# Designing a Minibinder Against a Cysteine-Rich Repeat Domain Protein

The target is a cysteine-rich repeat domain protein from Pseudogulbenkiania.

Target sequence: MLRRQMLAMGVMALLSGWPMTGWSAEPLALSCSQSIAPQRCELMRLGQLSCSDLPLEHQRECEQLFTPPLNCFRSRDPRACQALQQAQQACDSQRGEARRVCIRERLPAPDCTRAAAPERCRQRAEAEQACSERYGADYRECVAKAMR

Starting binder sequence: DFEEIVRRLSELSKEERRRLYEDIIAKEPPDSDLAEVARSLLKRLEAGGEPEDANWEELEALLEDEEEKEEFLDEFEEYIDELQ

A model of the two together, with the target as the first chain:
Amino acid sequence: MLRRQMLAMGVMALLSGWPMTGWSAEPLALSCSQSIAPQRCELMRLGQLSCSDLPLEHQRECEQLFTPPLNCFRSRDPRACQALQQAQQACDSQRGEARRVCIRERLPAPDCTRAAAPERCRQRAEAEQACSERYGADYRECVAKAMR
Amino acid sequence: DFEEIVRRLSELSKEERRRLYEDIIAKEPPDSDLAEVARSLLKRLEAGGEPEDANWEELEALLEDEEEKEEFLDEFEEYIDELQ
Repeated sequence: MLRRQMLAMGVMALLSGWPMTGWSAEPLALSCSQSIAPQRCELMRLGQLSCSDLPLEHQRECEQLFTPPLNCFRSRDPRACQALQQAQQACDSQRGEARRVCIRERLPAPDCTRAAAPERCRQRAEAEQACSERYGADYRECVAKAMR
Repeated sequence: DFEEIVRRLSELSKEERRRLYEDIIAKEPPDSDLAEVARSLLKRLEAGGEPEDANWEELEALLEDEEEKEEFLDEFEEYIDELQ
């Protein structure tokens, strides 16, 4: 019903600031109000918005990195969890790669001063930065090689 | 398994389901998955809906982590067991 209006209004979409296409066919917000788990649904939507530009086989692994947990109290790293929630809100106007860049800029640097092995912690942080363009198993292997 | 949960809920009377959902909401942390689902099921029950009408396939997809899914199912079944 509204699809024809969206196509005709392509010029009007320029004011929205959506860099890629803004044409993700399904508005993610509509399904979550009817969800059996609305809050978890909204968090999953944020992960999907962050990873929508990737090939399907990489989206799940990307979403694991960018989907905030429902409750940061139970997180192994509550500070990082809260930072991800806040970054997702701050980057709400962006999608895909642009959104991921926006979020990564807002995530805290690792706090290695409390680590059992602070220099190894810093080495891992540098390795993770160097491998940041990779996903899933390839990412983990890249980091492991850099840590040798 | 979610199909088992739906079957057990369907065997309960409307009043028993209401008590179950209210018990979960009262005992679980308010920002837990189980409390969130219980609130949704209670809302559907108050609107005259049946348990099988809820979108259980969506819930299964939302709980991608197998450990979270198993914990959710085990705890939900525990509440059902205590009702009986």

Structures and outcomes alike are computed, not measured: each change in binding reflects how well a structure prediction model rates that variant's interface.

## Trial 1: E64F

This swap replaces Glu64, in a loop of the binder, with phenylalanine. The predicted affinity conferred by E64F exceeds that of the starting design. Glu64 only grazes Met44 and Arg60 of the target. Phe64 lies firmly against the target's Met44, Glu63, Gln64 and Thr67. A likely reason is that a large nonpolar ring offers Met44 a better surface than a charged side chain does. E64F is carried forward in the current lead.

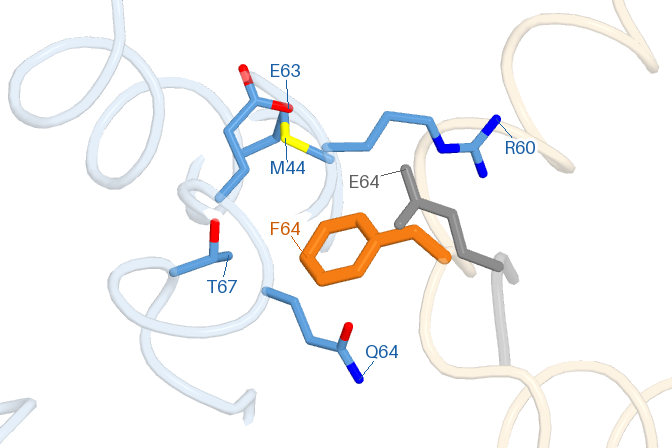
E64F, with the old side chain in gray, the new one in orange and the target's Met44, Arg60, Glu63, Gln64 and Thr67 in blue. Each close-up shows one of several predicted models, with close polar atoms joined by dashes; only those that persist from model to model count as bonds in the text.

## Trial 2: A54V and F64E

Two loop positions change together: Ala54 becomes valine, and Phe64 returns to the original glutamate. The modelled interaction between the target and the A54V, F64E variant is unaffected overall. Val54 rests against the target's Ile36, which Ala54 merely brushes. Glu64 keeps Met44 and gains a backbone hydrogen bond to Arg60, but sits near the target's Glu63, a like charge. The pose also shifts: binder Leu41 reaches Ile36 and Arg44 bonds to the backbone of Gln34, while Glu58 loses its bond to the backbone of Ile36. Perhaps gains and losses cancel, but the pair cannot be separated. The current lead stays as it was, with Phe64.

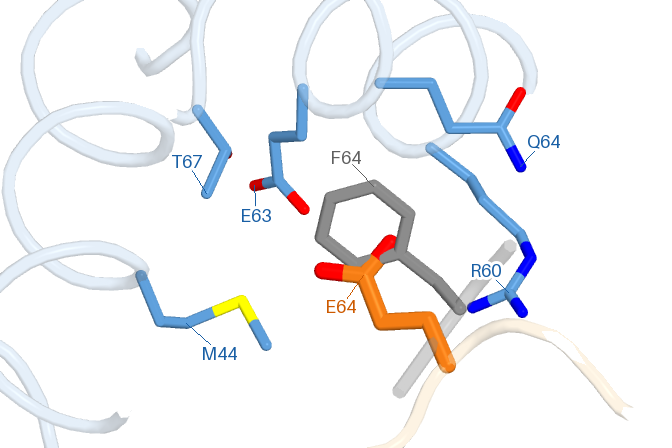
F64E, shown with the target's Met44, Arg60, Glu63, Gln64 and Thr67.

## Trial 3: D33N and L59V

Asp33, on helix 3 of the binder, becomes asparagine, and Leu59, on helix 4, becomes valine. As a result of D33N and L59V, much predicted affinity toward the target is lost. In the current lead, Asp33 forms a salt bridge with the target's Arg40, and Leu59 lies against Ile36. The variant gives no reliable pose, so its new contacts cannot be read. Asparagine has no charge with which to keep the salt bridge, a plausible part of the loss, though L59V may contribute too. Neither swap is kept.

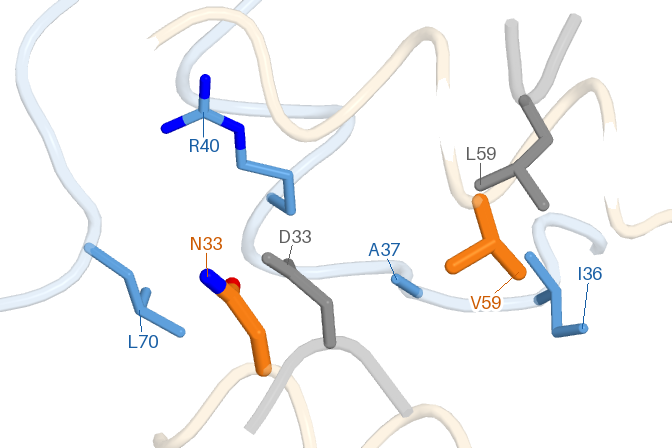
D33N and L59V, shown with the target's Ile36, Ala37, Arg40 and Leu70.

## Trial 4: V37W

Val37, on helix 3, becomes tryptophan. Flag on V37W: a large predicted affinity loss. Val37 makes a compact nonpolar contact with the target's Ile36. Tryptophan is nonpolar too, but far bulkier, and the model finds no dependable placement for the variant. The likeliest reading is that this spot lacks room for so large a side chain. The current lead keeps Val37.

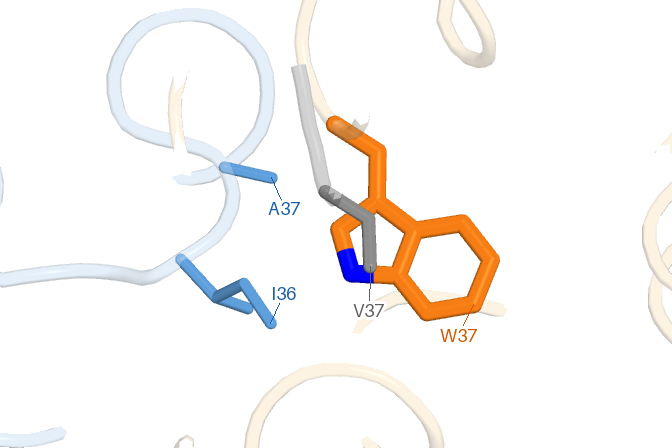
V37W, shown with the target's Ile36 and Ala37.

## Trial 5: P51G and L62M

Pro51, in a loop, becomes glycine, and Leu62, on helix 4, becomes methionine. Bottom line on P51G and L62M: improved binding, as predicted. Position 51 has no steady contact with the target before or after. Met62 retains what Leu62 has: a backbone hydrogen bond to Arg40 and side-chain contact with Arg40, Cys41 and Met44. Elsewhere, binder Asp31 gains a backbone hydrogen bond to Asn71, and Ala54 settles against Ile36. These additions may help, but nothing shows which swap brings them. Both join E64F in the current lead.

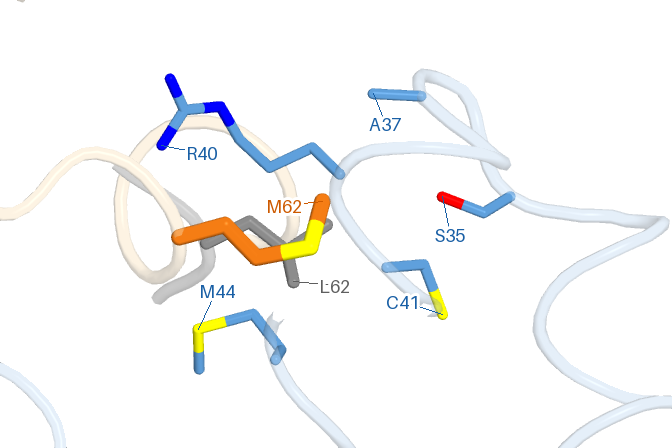
L62M, shown with the target's Ser35, Ala37, Arg40, Cys41 and Met44.

## Trial 6: M62F and F64Q

Met62 becomes phenylalanine, and Phe64 becomes glutamine. Probably, M62F and F64Q together leave the binder holding the target far less tightly. Phe62 touches the target's Ala37, Arg40 and Leu70, but gives up Cys41, Met44 and the backbone bond to Arg40. Gln64 only skims Arg40 and Met44. Asp33 now meets Leu70, and Leu41 and Arg44 meet Ile36, while Asp31 loses Asn71 and Ala54 loses Ile36. Polar glutamine is probably a poor stand-in for the phenylalanine ring, but M62F shares the blame in unknown proportion. The current lead is unchanged.

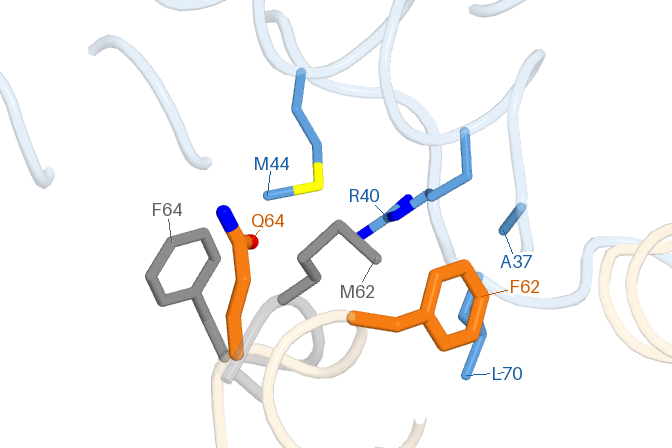
M62F and F64Q, with the old binder laid onto the new pose, near the target's Ala37, Arg40, Met44 and Leu70.

## Trial 7: E36Y

Glu36, on helix 3, becomes tyrosine. The predicted affinity conferred by E36Y trails that of the current lead by a wide margin. The side chain of Glu36 hydrogen-bonds to the backbone of the target's Gln39 and Arg40 and lies along Ala37, Pro38 and Gln39. With tyrosine, no pose can be trusted. Tyrosine is bulkier and lacks the carboxylate, so it probably cannot reproduce those bonds. Glu36 stays.

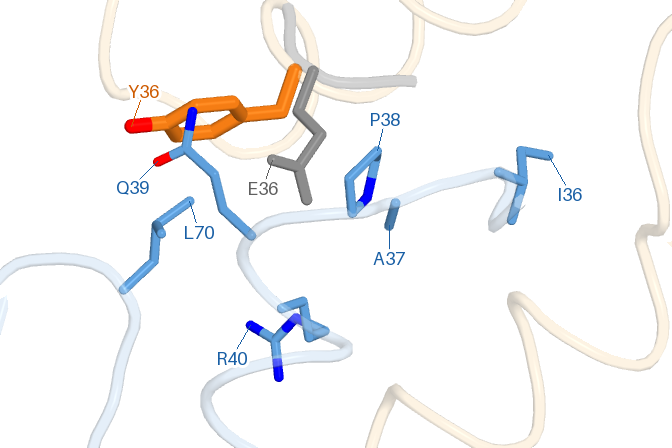
E36Y, laid onto the earlier design's pose, near the target's Ile36, Ala37, Pro38, Gln39, Arg40 and Leu70.

## Trial 8: F64N

Phe64 becomes asparagine, this time alone. The modelled interaction between the target and the F64N variant suffers badly. Phe64 covers the target's Met44, Arg60, Glu63, Gln64 and Thr67; Asn64 has just a hydrogen bond to the backbone of Thr67. Binder Glu67 and Glu75 pick up Arg76 and Arg74, but Asp31 loses Asn71 and Ala54 loses Ile36. The inference is that one polar bond does not repay the lost nonpolar surface. Phe64 remains in the current lead.

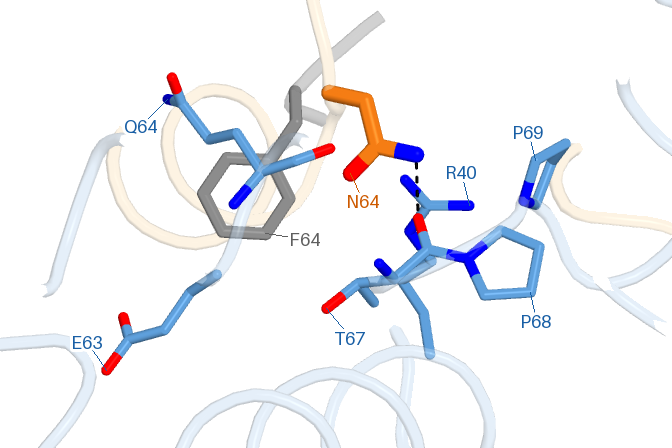
F64N, with the old binder laid onto the new pose, near the target's Arg40, Glu63, Gln64, Thr67, Pro68 and Pro69.

## Trial 9: E68D and L73K

Two helix 5 residues change: Glu68 becomes aspartate, and Leu73 becomes lysine. As a result of E68D and L73K, predicted affinity toward the target is gained. Glu68 forms a salt bridge with the target's Arg40, whereas the shorter Asp68 has no steady contact. Position 73 touches nothing on the target in either version. A salt bridge disappears and the prediction still improves, so the contacts do not explain this result. Both swaps enter the current lead, beside E64F, P51G and L62M.

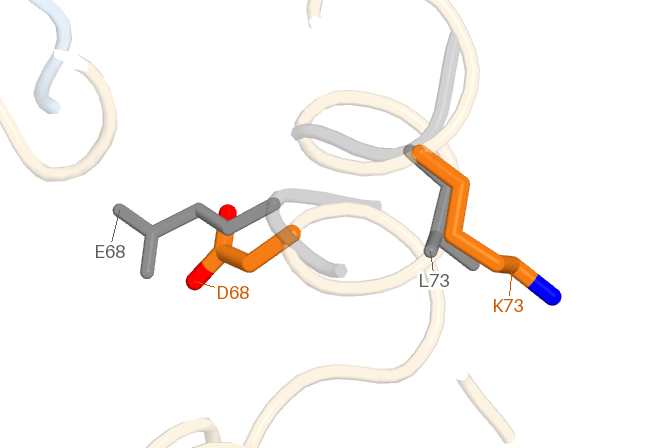
E68D and L73K, with the old binder laid onto the new pose; no target residue is close enough to be drawn.

## Trial 10: E58S and M62E

On helix 4, Glu58 becomes serine and Met62 becomes glutamate. Flag on E58S and M62E: a large predicted affinity loss. Glu58 hydrogen-bonds to the target's Ser35 and, through its side chain, to the backbone of Ile36. Met62 covers Arg40, Cys41 and Met44. The variant yields no reliable pose. Serine is probably too short to replace glutamate's bonds, but the two swaps cannot be judged separately here. The current lead keeps both original residues.

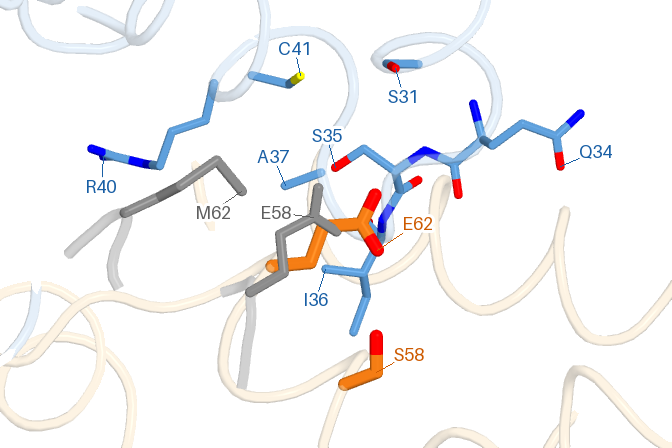
M62E and E58S, laid onto the earlier design's pose, near the target's Ser31, Gln34, Ser35, Ile36, Ala37, Arg40 and Cys41.

## Trial 11: E60K

Glu60, on helix 4, becomes lysine, reversing its charge. Bottom line on E60K: poorer binding, as predicted. Both the old and new side chains make only slight contact with the target's Arg60. Lysine and arginine are both positive, so mild repulsion may replace mild attraction. The current lead keeps Glu60.

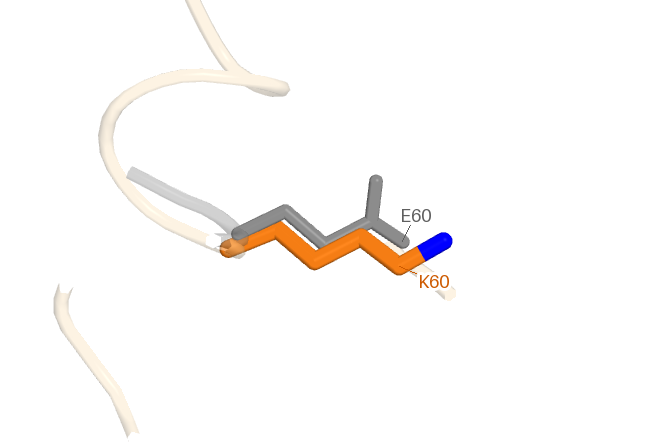
E60K; no target residue is close enough to be drawn.

## Trial 12: L59N and E71D

Leu59, on helix 4, becomes asparagine, and Glu71, on helix 5, becomes aspartate. Probably, L59N and E71D leave the binder gripping the target far less tightly. Leu59 lightly touches the target's Ile36 and Ala37, and Glu71 forms a salt bridge with Arg74. No trustworthy pose emerges for the variant. Polar asparagine suits a nonpolar neighborhood poorly, which may matter, but the effect of shortening Glu71 is not isolated. Neither swap is kept.

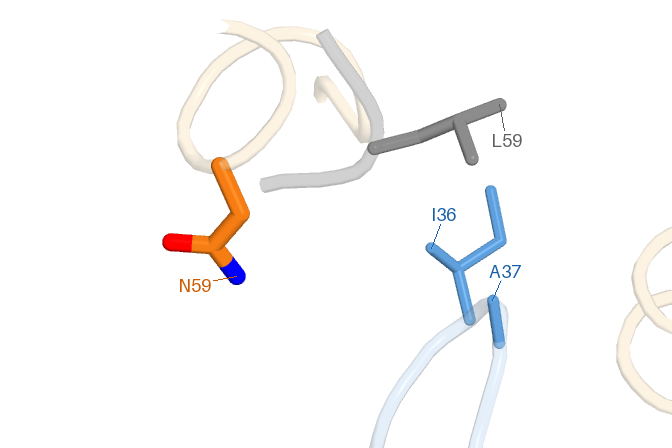
L59N, laid onto the earlier design's pose, near the target's Ile36 and Ala37.

## Trial 13: F64L

Phe64 becomes leucine, another nonpolar residue. The predicted affinity conferred by F64L trails that of the current lead. Leu64 still lies against the target's Met44, Glu63, Gln64 and Thr67, but it no longer reaches Arg60. Leucine is smaller and has no aromatic ring, so it probably covers this patch less fully. Phe64 stays.

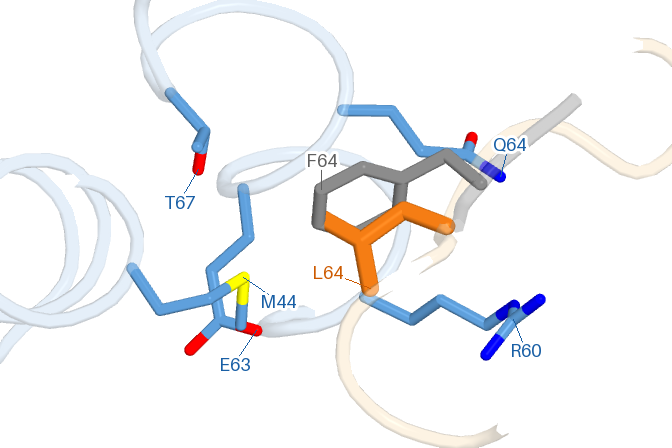
F64L, shown with the target's Met44, Arg60, Glu63, Gln64 and Thr67.

## Trial 14: M62F and F64D

Met62 becomes phenylalanine, and Phe64 becomes aspartate. The modelled interaction between the target and the M62F, F64D variant suffers badly. Phe62 touches the target's Ala37, Arg40, Cys41 and Met44, but the backbone bond to Arg40 goes. Asp64 gains a salt bridge with Arg60 and loses the other contacts of Phe64. Backbone bonds from Asp31 to Asn71 and from Ala61 to Arg60 vanish as well. The new salt bridge apparently cannot offset these losses, though the share due to each swap is unknown. The current lead is unchanged.

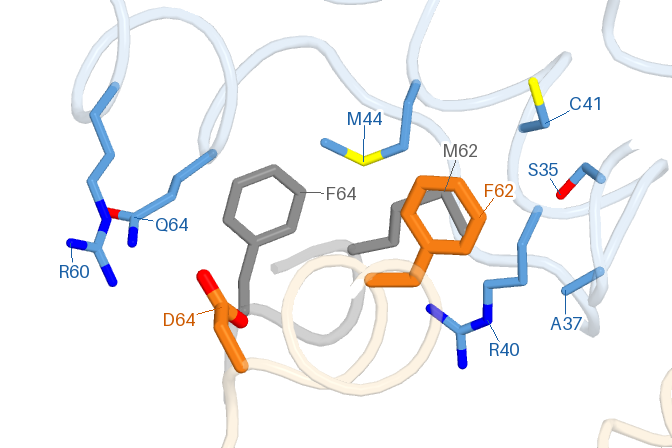
M62F and F64D, shown with the target's Ser35, Ala37, Arg40, Cys41, Met44, Arg60 and Gln64.

## Trial 15: F64H

Phe64 becomes histidine, which keeps an aromatic ring but adds polarity. As a result of F64H, predicted affinity toward the target is lost. His64 still meets the target's Met44, Glu63 and Gln64, but not Arg60 or Thr67, and Met62 loses its backbone bond to Arg40. The smaller, more polar ring is probably a weaker match for this patch. Phe64 stays.

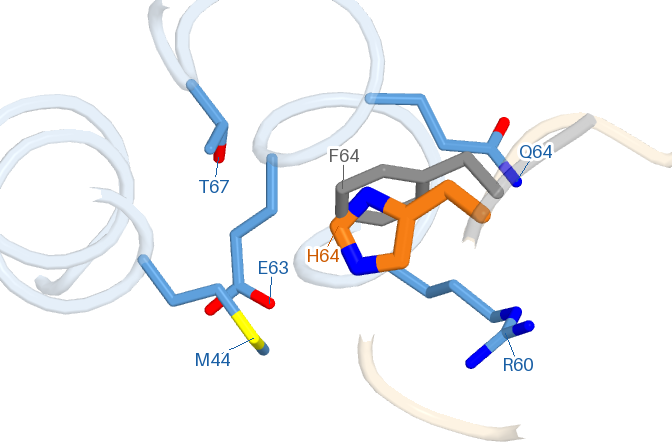
F64H, shown with the target's Met44, Arg60, Glu63, Gln64 and Thr67.

## Trial 16: E36V and A61G

Glu36, on helix 3, becomes valine, and Ala61, on helix 4, becomes glycine. Flag on E36V and A61G: a large predicted affinity loss. Val36 keeps contact with the target's Ala37 but loses Gln39 and both side-chain bonds to the backbone of Gln39 and Arg40. Gly61 retains the backbone bond to Arg60 that Ala61 makes. Asp31 drops its bond to Asn71. Valine cannot hydrogen-bond through its side chain, a likely cause, though A61G is not cleared. The current lead keeps Glu36 and Ala61.

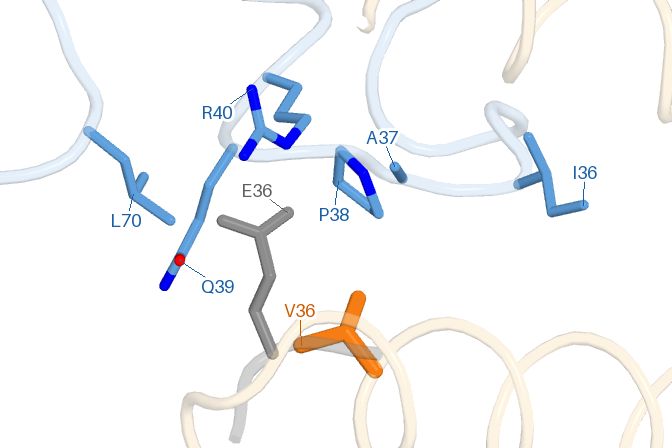
E36V, shown with the target's Ile36, Ala37, Pro38, Gln39, Arg40 and Leu70.

## Trial 17: E58S

Glu58 becomes serine, now without a partner swap. Bottom line on E58S: much poorer binding, as predicted. Ser58 has no steady contact with the target, so the bonds to Ser35 and the backbone of Ile36 are gone. The pose shifts, and Asp31 loses its backbone bond to Asn71. Serine is probably too short and lacks the charge to do glutamate's work. This trial shows that E58S is costly by itself, while M62E remains untested alone. Glu58 stays.

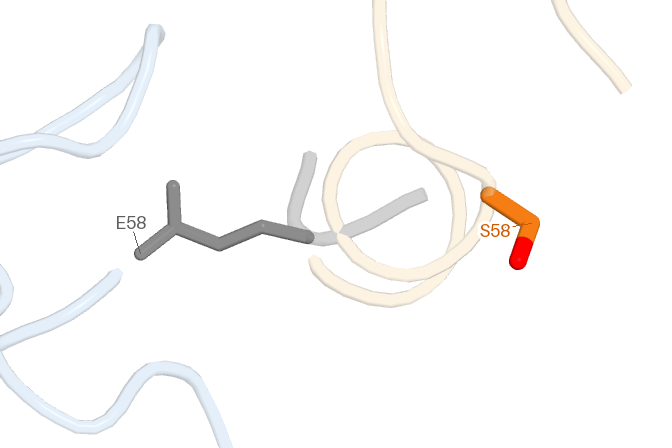
E58S, with the old binder laid onto the new pose; no target residue is close enough to be drawn.

## Trial 18: D31E and D33Y

Asp31, in a loop, becomes glutamate, and Asp33, on helix 3, becomes tyrosine. Probably, D31E and D33Y leave the binder holding the target far less tightly. Glu31 only brushes the target's Leu70 and Asn71, without the backbone bond Asp31 makes to Asn71. Tyr33 rests against Arg40 but forms no salt bridge. Glu58 also loses its bond to the backbone of Ile36, and Leu63 its contact with Arg40. Tyrosine's lack of negative charge is a plausible cause, but D31E may add to the loss. Neither swap is kept.

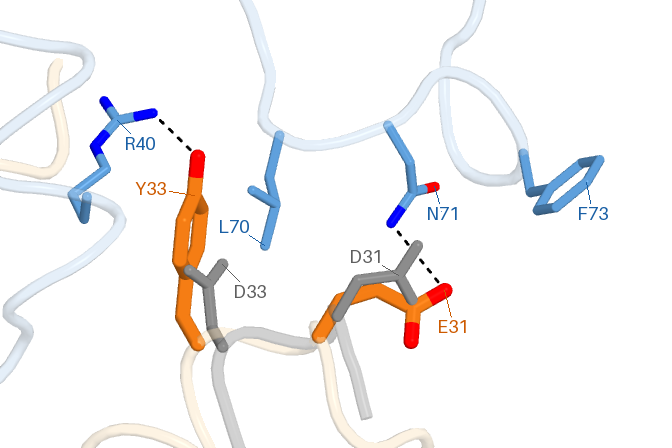
D31E and D33Y, shown with the target's Arg40, Leu70, Asn71 and Phe73.

## The best design

The overall best is the lead from Trial 9, carrying E64F, P51G, L62M, E68D and L73K. Its predicted binding is far better than the starting design's.

Final binder sequence: DFEEIVRRLSELSKEERRRLYEDIIAKEPPDSDLAEVARSLLKRLEAGGEGEDANWEELEAMLFDEEDKEEFKDEFEEYIDELQ

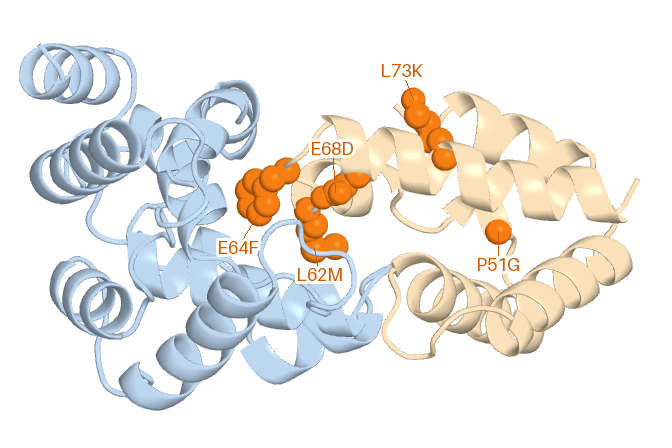
The whole final complex, with the target in pale blue, the binder in pale orange and the side chains that differ from the start as orange spheres.

## What this target wants from a binder

The predictions favor a large, nonpolar aromatic side chain at binder position 64, against the target's Met44, Arg60, Glu63, Gln64 and Thr67. Leucine and histidine fall short there, asparagine falls much further, and glutamate does worse than phenylalanine in the starting background. Glutamine and aspartate appear only in losing pairs.

At position 58, they favor glutamate, which bonds to Ser35 and the backbone of Ile36; serine alone is costly. Glutamate also looks best at 36, where tyrosine alone fails badly and valine fails in a pair. Aspartate at 33 is probably worth keeping for its salt bridge with Arg40, though both replacements were tried only alongside other swaps.

Position 37 calls for a compact nonpolar residue against Ile36, not tryptophan. At 62, methionine belongs to an improving pair, while phenylalanine and glutamate appear only in losing ones, so the preference is tentative. Near the target's Arg60, position 60 is better negative than positive.

Two cautions remain. A new polar bond or salt bridge does not make up for lost nonpolar cover at position 64. And swaps without steady target contact, such as those at 51, 68 and 73, can accompany predicted gains that the contacts do not explain, so they are worth testing one at a time.